Scientist: How does a nanobody grip a mostly helical surface where greasy side chains lie among charged and polar ones? The target is a peptidase M14 domain-containing protein from Verrucomicrobiota.

Target sequence: MIQPSELAQQISHSAEVIGYSISELSGDATLPILALRKEANPSSASPFRLYLSAGIHGDEPAGPLALLQLLSDASLPSDIDIVICPLINPSGFIAKTRENNKGHDLNRDFRHPKNPETTAVQQFLSNQAPFDLSICLHEDWESHGFYLYSLAPDADQSVPRKILEAVSIVGPIDLSTEIDGSPAESGLIQRQVDQEIKEREDWPEAFYLYSKSPHAHFTTESPSSTPIEQRIKMQTVAVLQAIDLVRSKREQAPT

Starting nanobody: EVQLQASGGGFVQPGGSLRLSCAASGATSDNHVEGWFRQAPGKEREFVSAILVLPSTLHYYADSVKGRFTISRDNSKNTVYLQMNSLRAEDTATYYCAWSETGYNLDEYDYWGQGTQVTVSS

Predicted complex (target, then binder):
């Protein structure tokens, strides 16, 4: 198993080579939490803004590894603003646990952060301009197929459905009619979260992102039962398709 | 039924370049995978490169060819190209193009072209 410090070193090297600036949000070099930033080139007065995050659950390694792959391949567009938090839970990553080293689920701690990890990440995010697209990369140990949460402000399902169609080329889709206690259709869970945001105290990162930037948000869920290389491929395909499809839809929107 | 016609092979000196083409007909899927494979005499067929034809197109390369070979596609001609630069004797092989609707396992393509010979020798 790669250690978080080794992973952080590989991510930093790959990111710096292609022009990202890097901040360390934690004070613990053995448990580093990185934030990566790259401005659009050529510069733009109003660039498309992307946020990617992974590794909030330490037993879900495909997300951090997919972000490393995207950086190593220089696959993300150069003409957009990009912010990445590639490993939010480094102690969980070492322990191969969902929770951090204090037994807390960090993906329940984004309303009023009580953990150092979520406090640091939320403080960093509060200083960023709103995102046009945010994607949180996750995995599911109980599912045998990829699925996607969509928190878009409209009911248009064409973008998330096309993302799932693209992912189906590289791996299985969860076709269950109920996933994780929610109705699902062909791997899509469309959510209206406005009431849930008001009612819940235990916010996932997605709720914070949507409340700050009420635009397209996806949470990807790769099936932990498939080989790691396939999970990485499903995640990278989903990210790249989401960027292209969301950008294209916004360019065609009526004014 | 997809039919593939590979062409562009030939004889070339080390350090030279060639461009292979693979024209596809009969394709019915918008999203699909096209790949290049090669087989030298007495050796197993090996993966060279793939292009995933998706709304955002993706490219994959074997480590042995990264930085020297480039896969591309002309959608209007339904043709995939393999630009091969800085050729070495080890690149000598019959090159096959392949097409699949799914299955990114390197050995599981549905349709195969007949191949085109590439010979790199001084």
């Amino acid at each position: 198993m790669i250690q978080p410090s080794e992973l952080a070193q590989q991510i930093s090297h790959s990111a710096e080579v292609i022009g990202y600036s890097i901040s360390e949000l934690s004070g613990d070099a053995t448990l580093p939490i990185l934030a990566l930033r790259k401005e659009a080139n050529p510069s733009s007065a109003s660039p498309f803004r992307l946020y990617l995050s992974a590794g909030i659950h330490g037993d879900e390694p495909a997300g951090p590894l997919a972000l490393l792959q995207l950086l190593s391949d220089a696959s993300l567009p150069s003409d957009i603003d990009i912010v990445i938090c590639p490993l939010i839970n480094p102690s969980g990553f070492i322990a191969k646990t969902r929770e951090n080293n204090k037994g807390h689920d960090l993906n329940r701690d984004f309303r009023h952060p009580k953990n150092p990890e979520t406090t640091a990440v939320q403080q960093f995010l509060s200083n960023q301009a709103p995102f046009d697209l945010s994607i949180c990369l996750h995995e599911d140990w109980e599912s045998h197929g990829f699925y996607l949460y969509s928190l878009a402000p409209d009911a248009d399902q064409s973008v998330p459905r096309k993302i799932l169609e693209a992912v189906s080329i590289v791996g299985p889709i969860d076709l269950s009619t109920e996933i994780d206690g929610s109705p699902a259709e062909s791997g899509l869970i469309q959510r209206q979260v406005d009431q849930e945001i008001k009612e819940r105290e235990d916010w996932p990162e997605a709720f914070y992102l949507y409340s700050k930037s009420p635009h397209a948000h996806f949470t990807t869920e790769s099936p932990s039962s498939t080989p790691i290389e396939q999970r990485i491929k499903m995640q990278t395909v989903a990210v790249l398709q989401a960027i292209d499809l969301v950008r294209s839809k916004r360019e065609q929107a009526p004014t | 039924e997809v039919q593939l016609q590979a062409s562009g092979g030939g004889f070339v000196q080390p350090g030279g370049s060639l461009r292979l083409s693979c024209a596809a007909s009969g394709a019915t899927s918008d999203n699909h995978v096209e790949g290049w494979f090669r087989q030298a005499p007495g050796k197993e067929r090996e993966f060279v490169s793939a292009i995933l034809v998706l709304p955002s197109t993706l490219h994959y390369y074997a480590d042995s060819v990264k930085g020297r070979f480039t896969i591309s596609r002309d959608n209007s001609k339904n043709t995939v190209y393999l630009q091969m630069n800085s050729l070495r004797a080890e690149d000598t092989a019959t090159y096959y193009c392949a097409w699949s609707e799914t299955g990114y396992n390197l050995d599981e393509y549905d349709y195969w072209g007949q191949g085109t010979q590439v010979t790199v020798s001084s």

Colleague: It must cover the grease without stranding polar groups. All structures and binding effects here are computed, not measured. Numbering runs sequentially along each chain, without an antibody scheme.

Scientist: What does L54T+P55Q do in the binder's CDR2?

Colleague: L54 rests against target A166 and Q241, and P55 against target L245. Predicted affinity falls sharply, and no reliable pose emerges. Polar replacements probably cover these helices poorly, though the two swaps can't be separated.

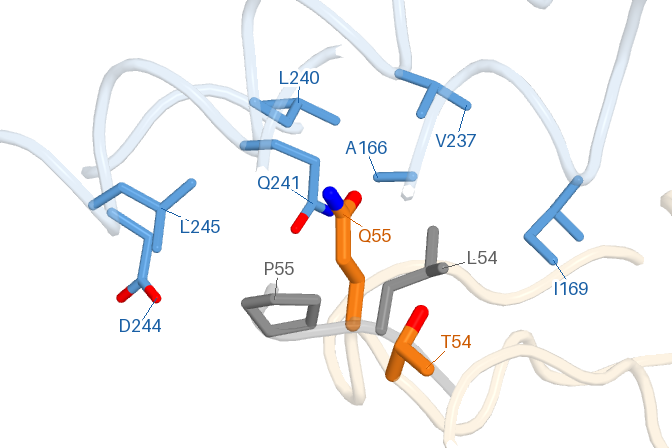
L54T+P55Q overlaid on the earlier pose near A166, Q241 and L245, with old side chains gray, new ones orange and target residues blue. In every panel, a dashed line is a polar contact in that particular model; a bond that most other predictions lack is treated as absent in the text.

Scientist: And S56F+Y104N?

Colleague: S56, in CDR2, touches target D244 and hydrogen-bonds through its backbone to Q241. Y104, in CDR3, covers target I169 and V170. The mutant ranks lower, with its placement uncertain. Losing a ring over those aliphatic residues may contribute.

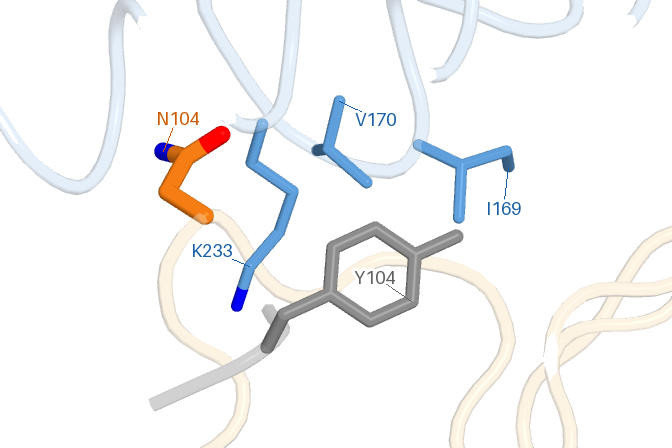
Y104N overlaid on the earlier pose beside target I169, V170 and K233.

Scientist: What about L54W+Y104F?

Colleague: These alter the same contacts, with target A166 and Q241 and with I169 and V170. The calculation strongly disfavors the pair and settles on no pose. Tryptophan may be too bulky, or the tyrosine hydroxyl may matter.

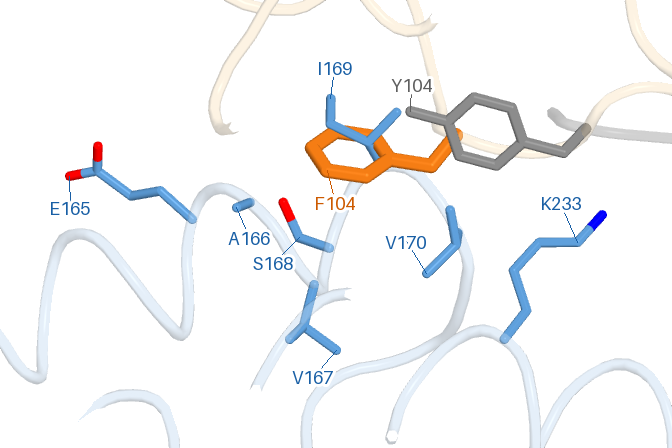
Y104F overlaid on the earlier pose near target S168, I169 and V170.

Scientist: Y104I on its own?

Colleague: That replaces the ring over target I169 and V170 with a branched chain. It ranks lower, without a dependable pose. Hydrophobicity alone apparently can't substitute for tyrosine.

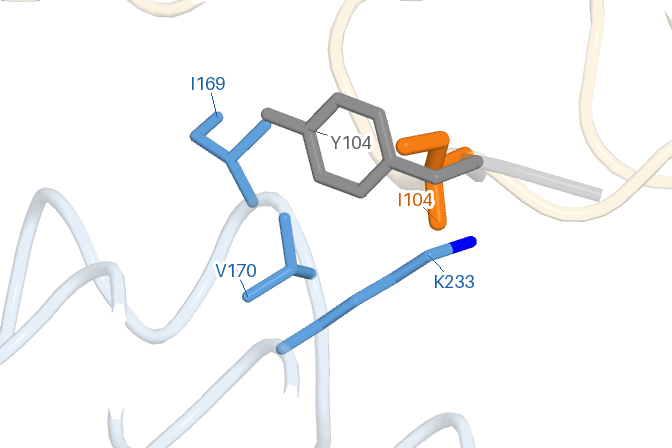
Y104I with target I169, V170 and K233.

Scientist: And its neighbor, G103F?

Colleague: Binder G103 only grazes target I169. Predicted affinity rises greatly, making this the incumbent. F103 lies against target V170 and K233, while its backbone hydrogen-bonds to K233 and to the backbone of I169. The ring likely buries valine and the lysine's hydrocarbon stem, and replacing flexible glycine may steady the loop.

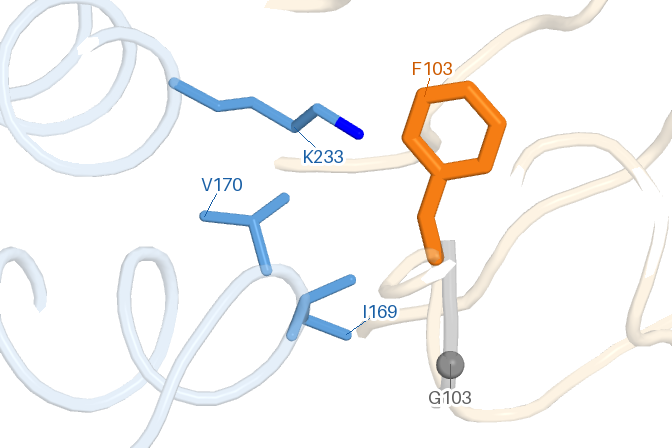
G103F with target I169, V170 and K233.

Scientist: How does S56Y+E101R fare?

Colleague: S56 has its contacts with target Q241 and D244, while E101, in CDR3, brushes I169. The calculation favors the mutant, and both swaps carry forward. Y56 keeps the serine's contacts and reaches target L240; R101 remains peripheral. Binder Y104 gains a hydrogen bond to the backbone of S168, though L58 loses L240 and F103 its bond to K233. The ring's reach could explain the gain, but so could the charge reversal.

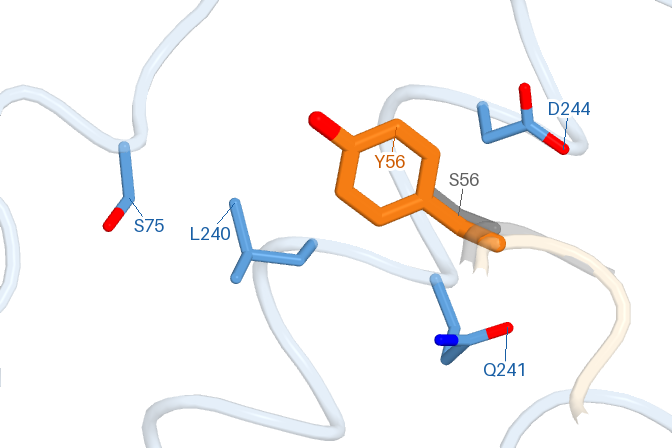
S56Y with target L240, Q241 and D244.

Scientist: What happens with D30E+P55S?

Colleague: D30, in CDR1, has no lasting contact, and P55 leans on target L245. This ranks far lower. E30 stays unengaged, while S55 hydrogen-bonds to target D244. Binder L58 regains L240, but Y56 loses its bond to Q241, suggesting that CDR2 shifts.

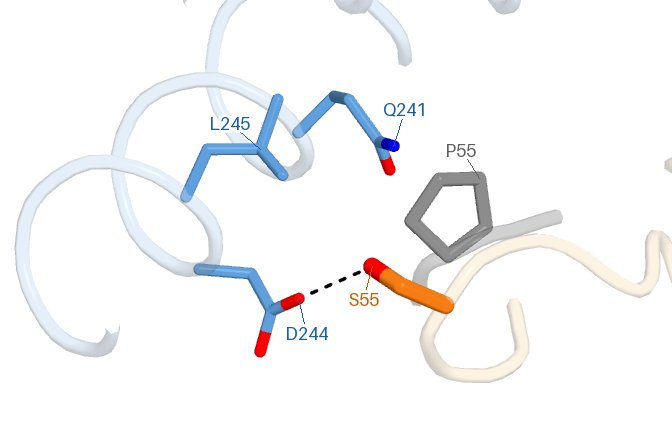
P55S with target Q241, D244 and L245.

Scientist: And R101D+Y104W?

Colleague: R101 skims target I169. Y104 now covers I169, V170 and G171, and hydrogen-bonds to the backbones of S168 and G171. Predicted affinity falls steeply, leaving no trustworthy pose. Tryptophan may not reproduce those bonds, and the acidic residue could also be responsible.

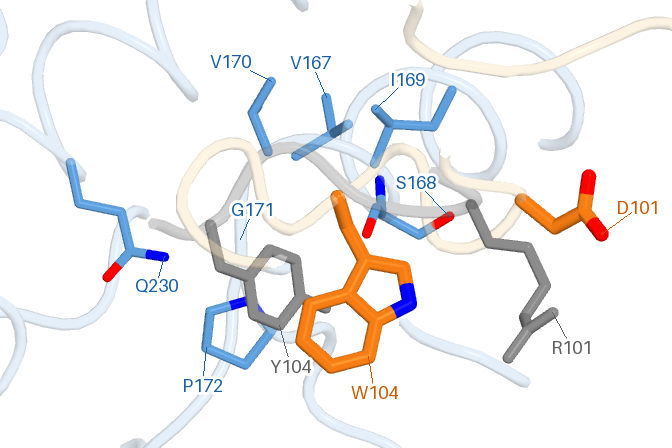
R101D+Y104W overlaid on the earlier pose near target S168, I169, V170 and G171.

Scientist: What about Y56L+L58P in CDR2?

Colleague: Y56 meets target L240, Q241 and D244, and L58 sits on V237. The pair is heavily disfavored by the calculation. L56 retains the tyrosine's contacts, P58 trades V237 for L240, and binder L52 picks up V170. Such modest changes hardly explain the drop, though proline might distort the backbone.

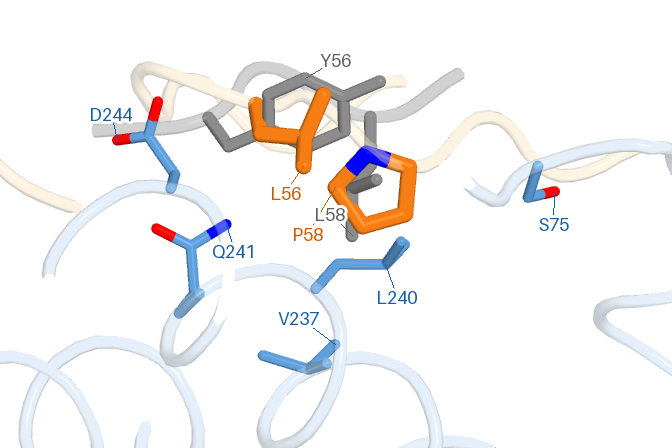
Y56L+L58P with target V237, L240, Q241 and D244.

Scientist: And L58I+L106E?

Colleague: L58 touches target V237, while L106, in CDR3, has no steady partner. The mutant ranks higher and becomes the incumbent. I58 spans V237 and L240, and E106 stays off the target. Binder T102 gains I169, while Y104 loses its bond to G171. Isoleucine may fit the helix better, or glutamate may suit an exposed position; neither swap is isolated.

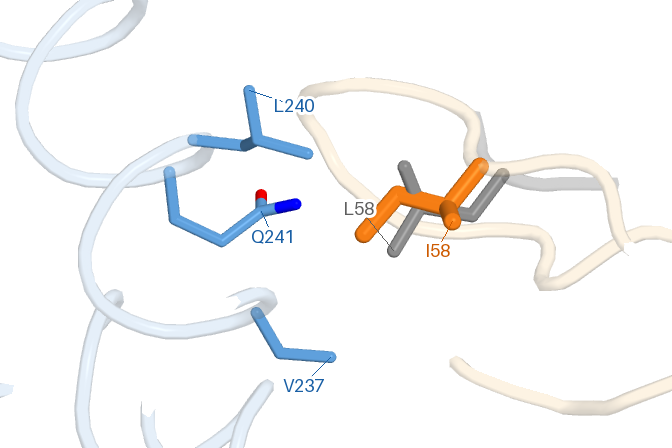
L58I with target V237, L240 and Q241.

Scientist: What does P55S do alone?

Colleague: In this incumbent, P55 only brushes target Q241, D244 and L245. Predicted affinity falls. S55 hydrogen-bonds to D244 and binder N31 gains I169, but L52 and T102 lose it. Proline may help shape the loop, and an exposed hydrogen bond, competing with water, may repay little.

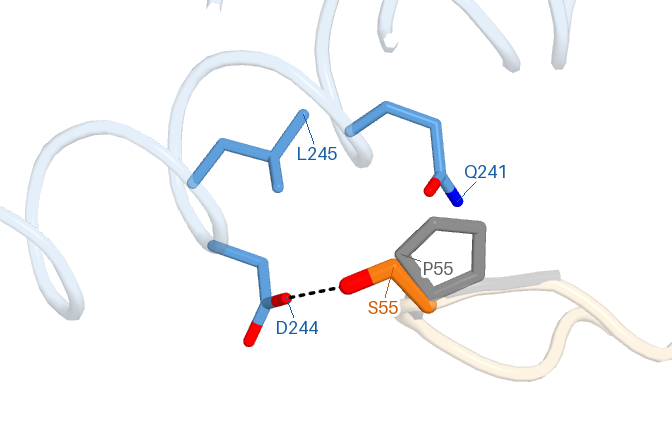
P55S with target Q241, D244 and L245.

Scientist: And P55S+T57P?

Colleague: Alongside that lightly touching proline, this changes CDR2's T57, which has no stable contact. The ranking is essentially unchanged, so the incumbent stays. S55 bonds to target D244, P57 makes no lasting contact, and binder T102 loses I169. The new proline might restore some rigidity.

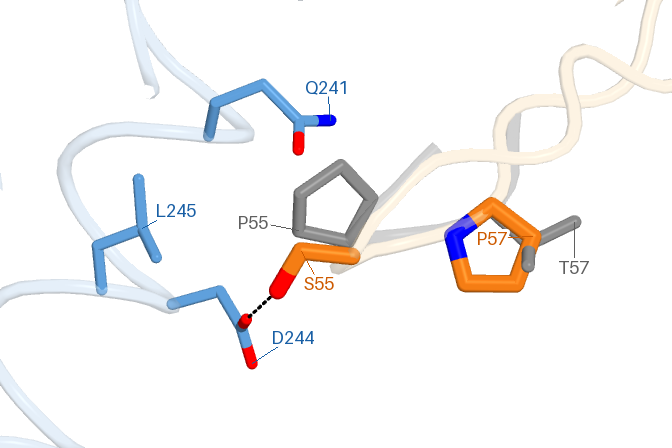
P55S+T57P with target Q241, D244 and L245.

Scientist: How about P55S+D107N?

Colleague: P55 makes the same faint contacts, and D107, in CDR3, makes no steady ones. The calculation disfavors it. The serine bond and the changes around target I169 mirror P55S alone, and the binder's framework Y60 also loses K233. N107 remains unengaged and seems to offer no compensation.

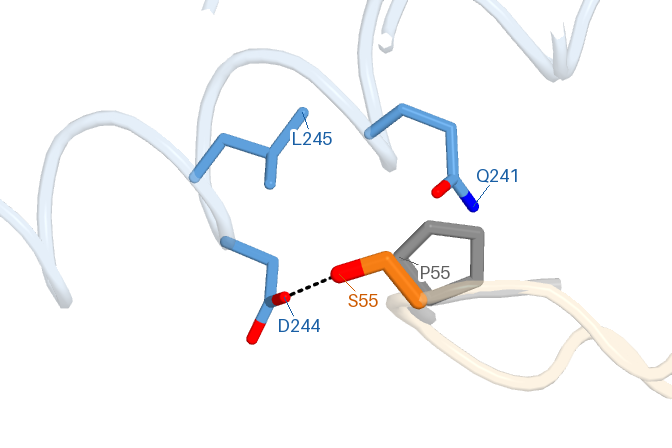
P55S with target Q241, D244 and L245.

Scientist: And P55S+Y109F?

Colleague: This pairs the marginal P55 with CDR3's Y109, which lacks a steady target partner. Predicted affinity holds about level, and the incumbent remains. S55 bonds to target Q241 instead, and F109 stays uninvolved. Binder N31 gains I169, while L54 and T102 lose it. The contacts don't explain why this pair escapes the penalty of serine alone.

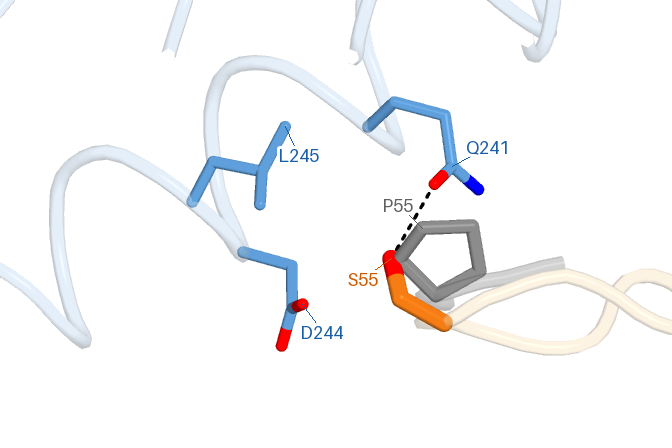
P55S with target Q241, D244 and L245.

Scientist: Which design comes out best overall?

Colleague: The one carrying S56Y+L58I+E101R+G103F+L106E. It ranks far above the start, with a confidently predicted interface.

Final nanobody: EVQLQASGGGFVQPGGSLRLSCAASGATSDNHVEGWFRQAPGKEREFVSAILVLPYTIHYYADSVKGRFTISRDNSKNTVYLQMNSLRAEDTATYYCAWSRTFYNEDEYDYWGQGTQVTVSS

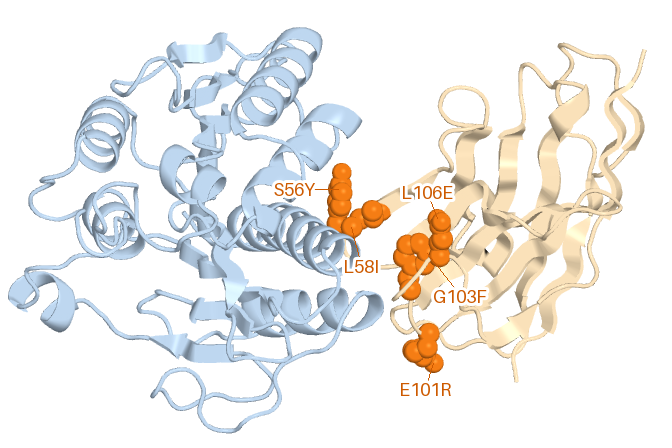
The final complex, with the target pale blue, the binder pale orange and side chains differing from the start as orange spheres.

Scientist: So what does this target want?

Colleague: The predictions favor covering two hydrophobic patches. Around target I169 and V170, binder F103 supplies a ring and a backbone hydrogen bond, the clearest single gain. Y104 adds another ring and, in the final model, a backbone bond to K233. Binder L52, L54 and T102 also surround I169, while Y60 rests on K233. At target V237 and L240, the favored design uses branched I58 and aromatic Y56, whose backbone bonds to Q241.

The calculations argue for keeping tyrosine at binder position 104, where every mutant with a replacement ranks lower, and proline at 55, where serine's hydrogen bond never brings a net gain. They also caution against threonine or tryptophan at 54, proline at 58 and aspartate at 101, although each appears only alongside another swap.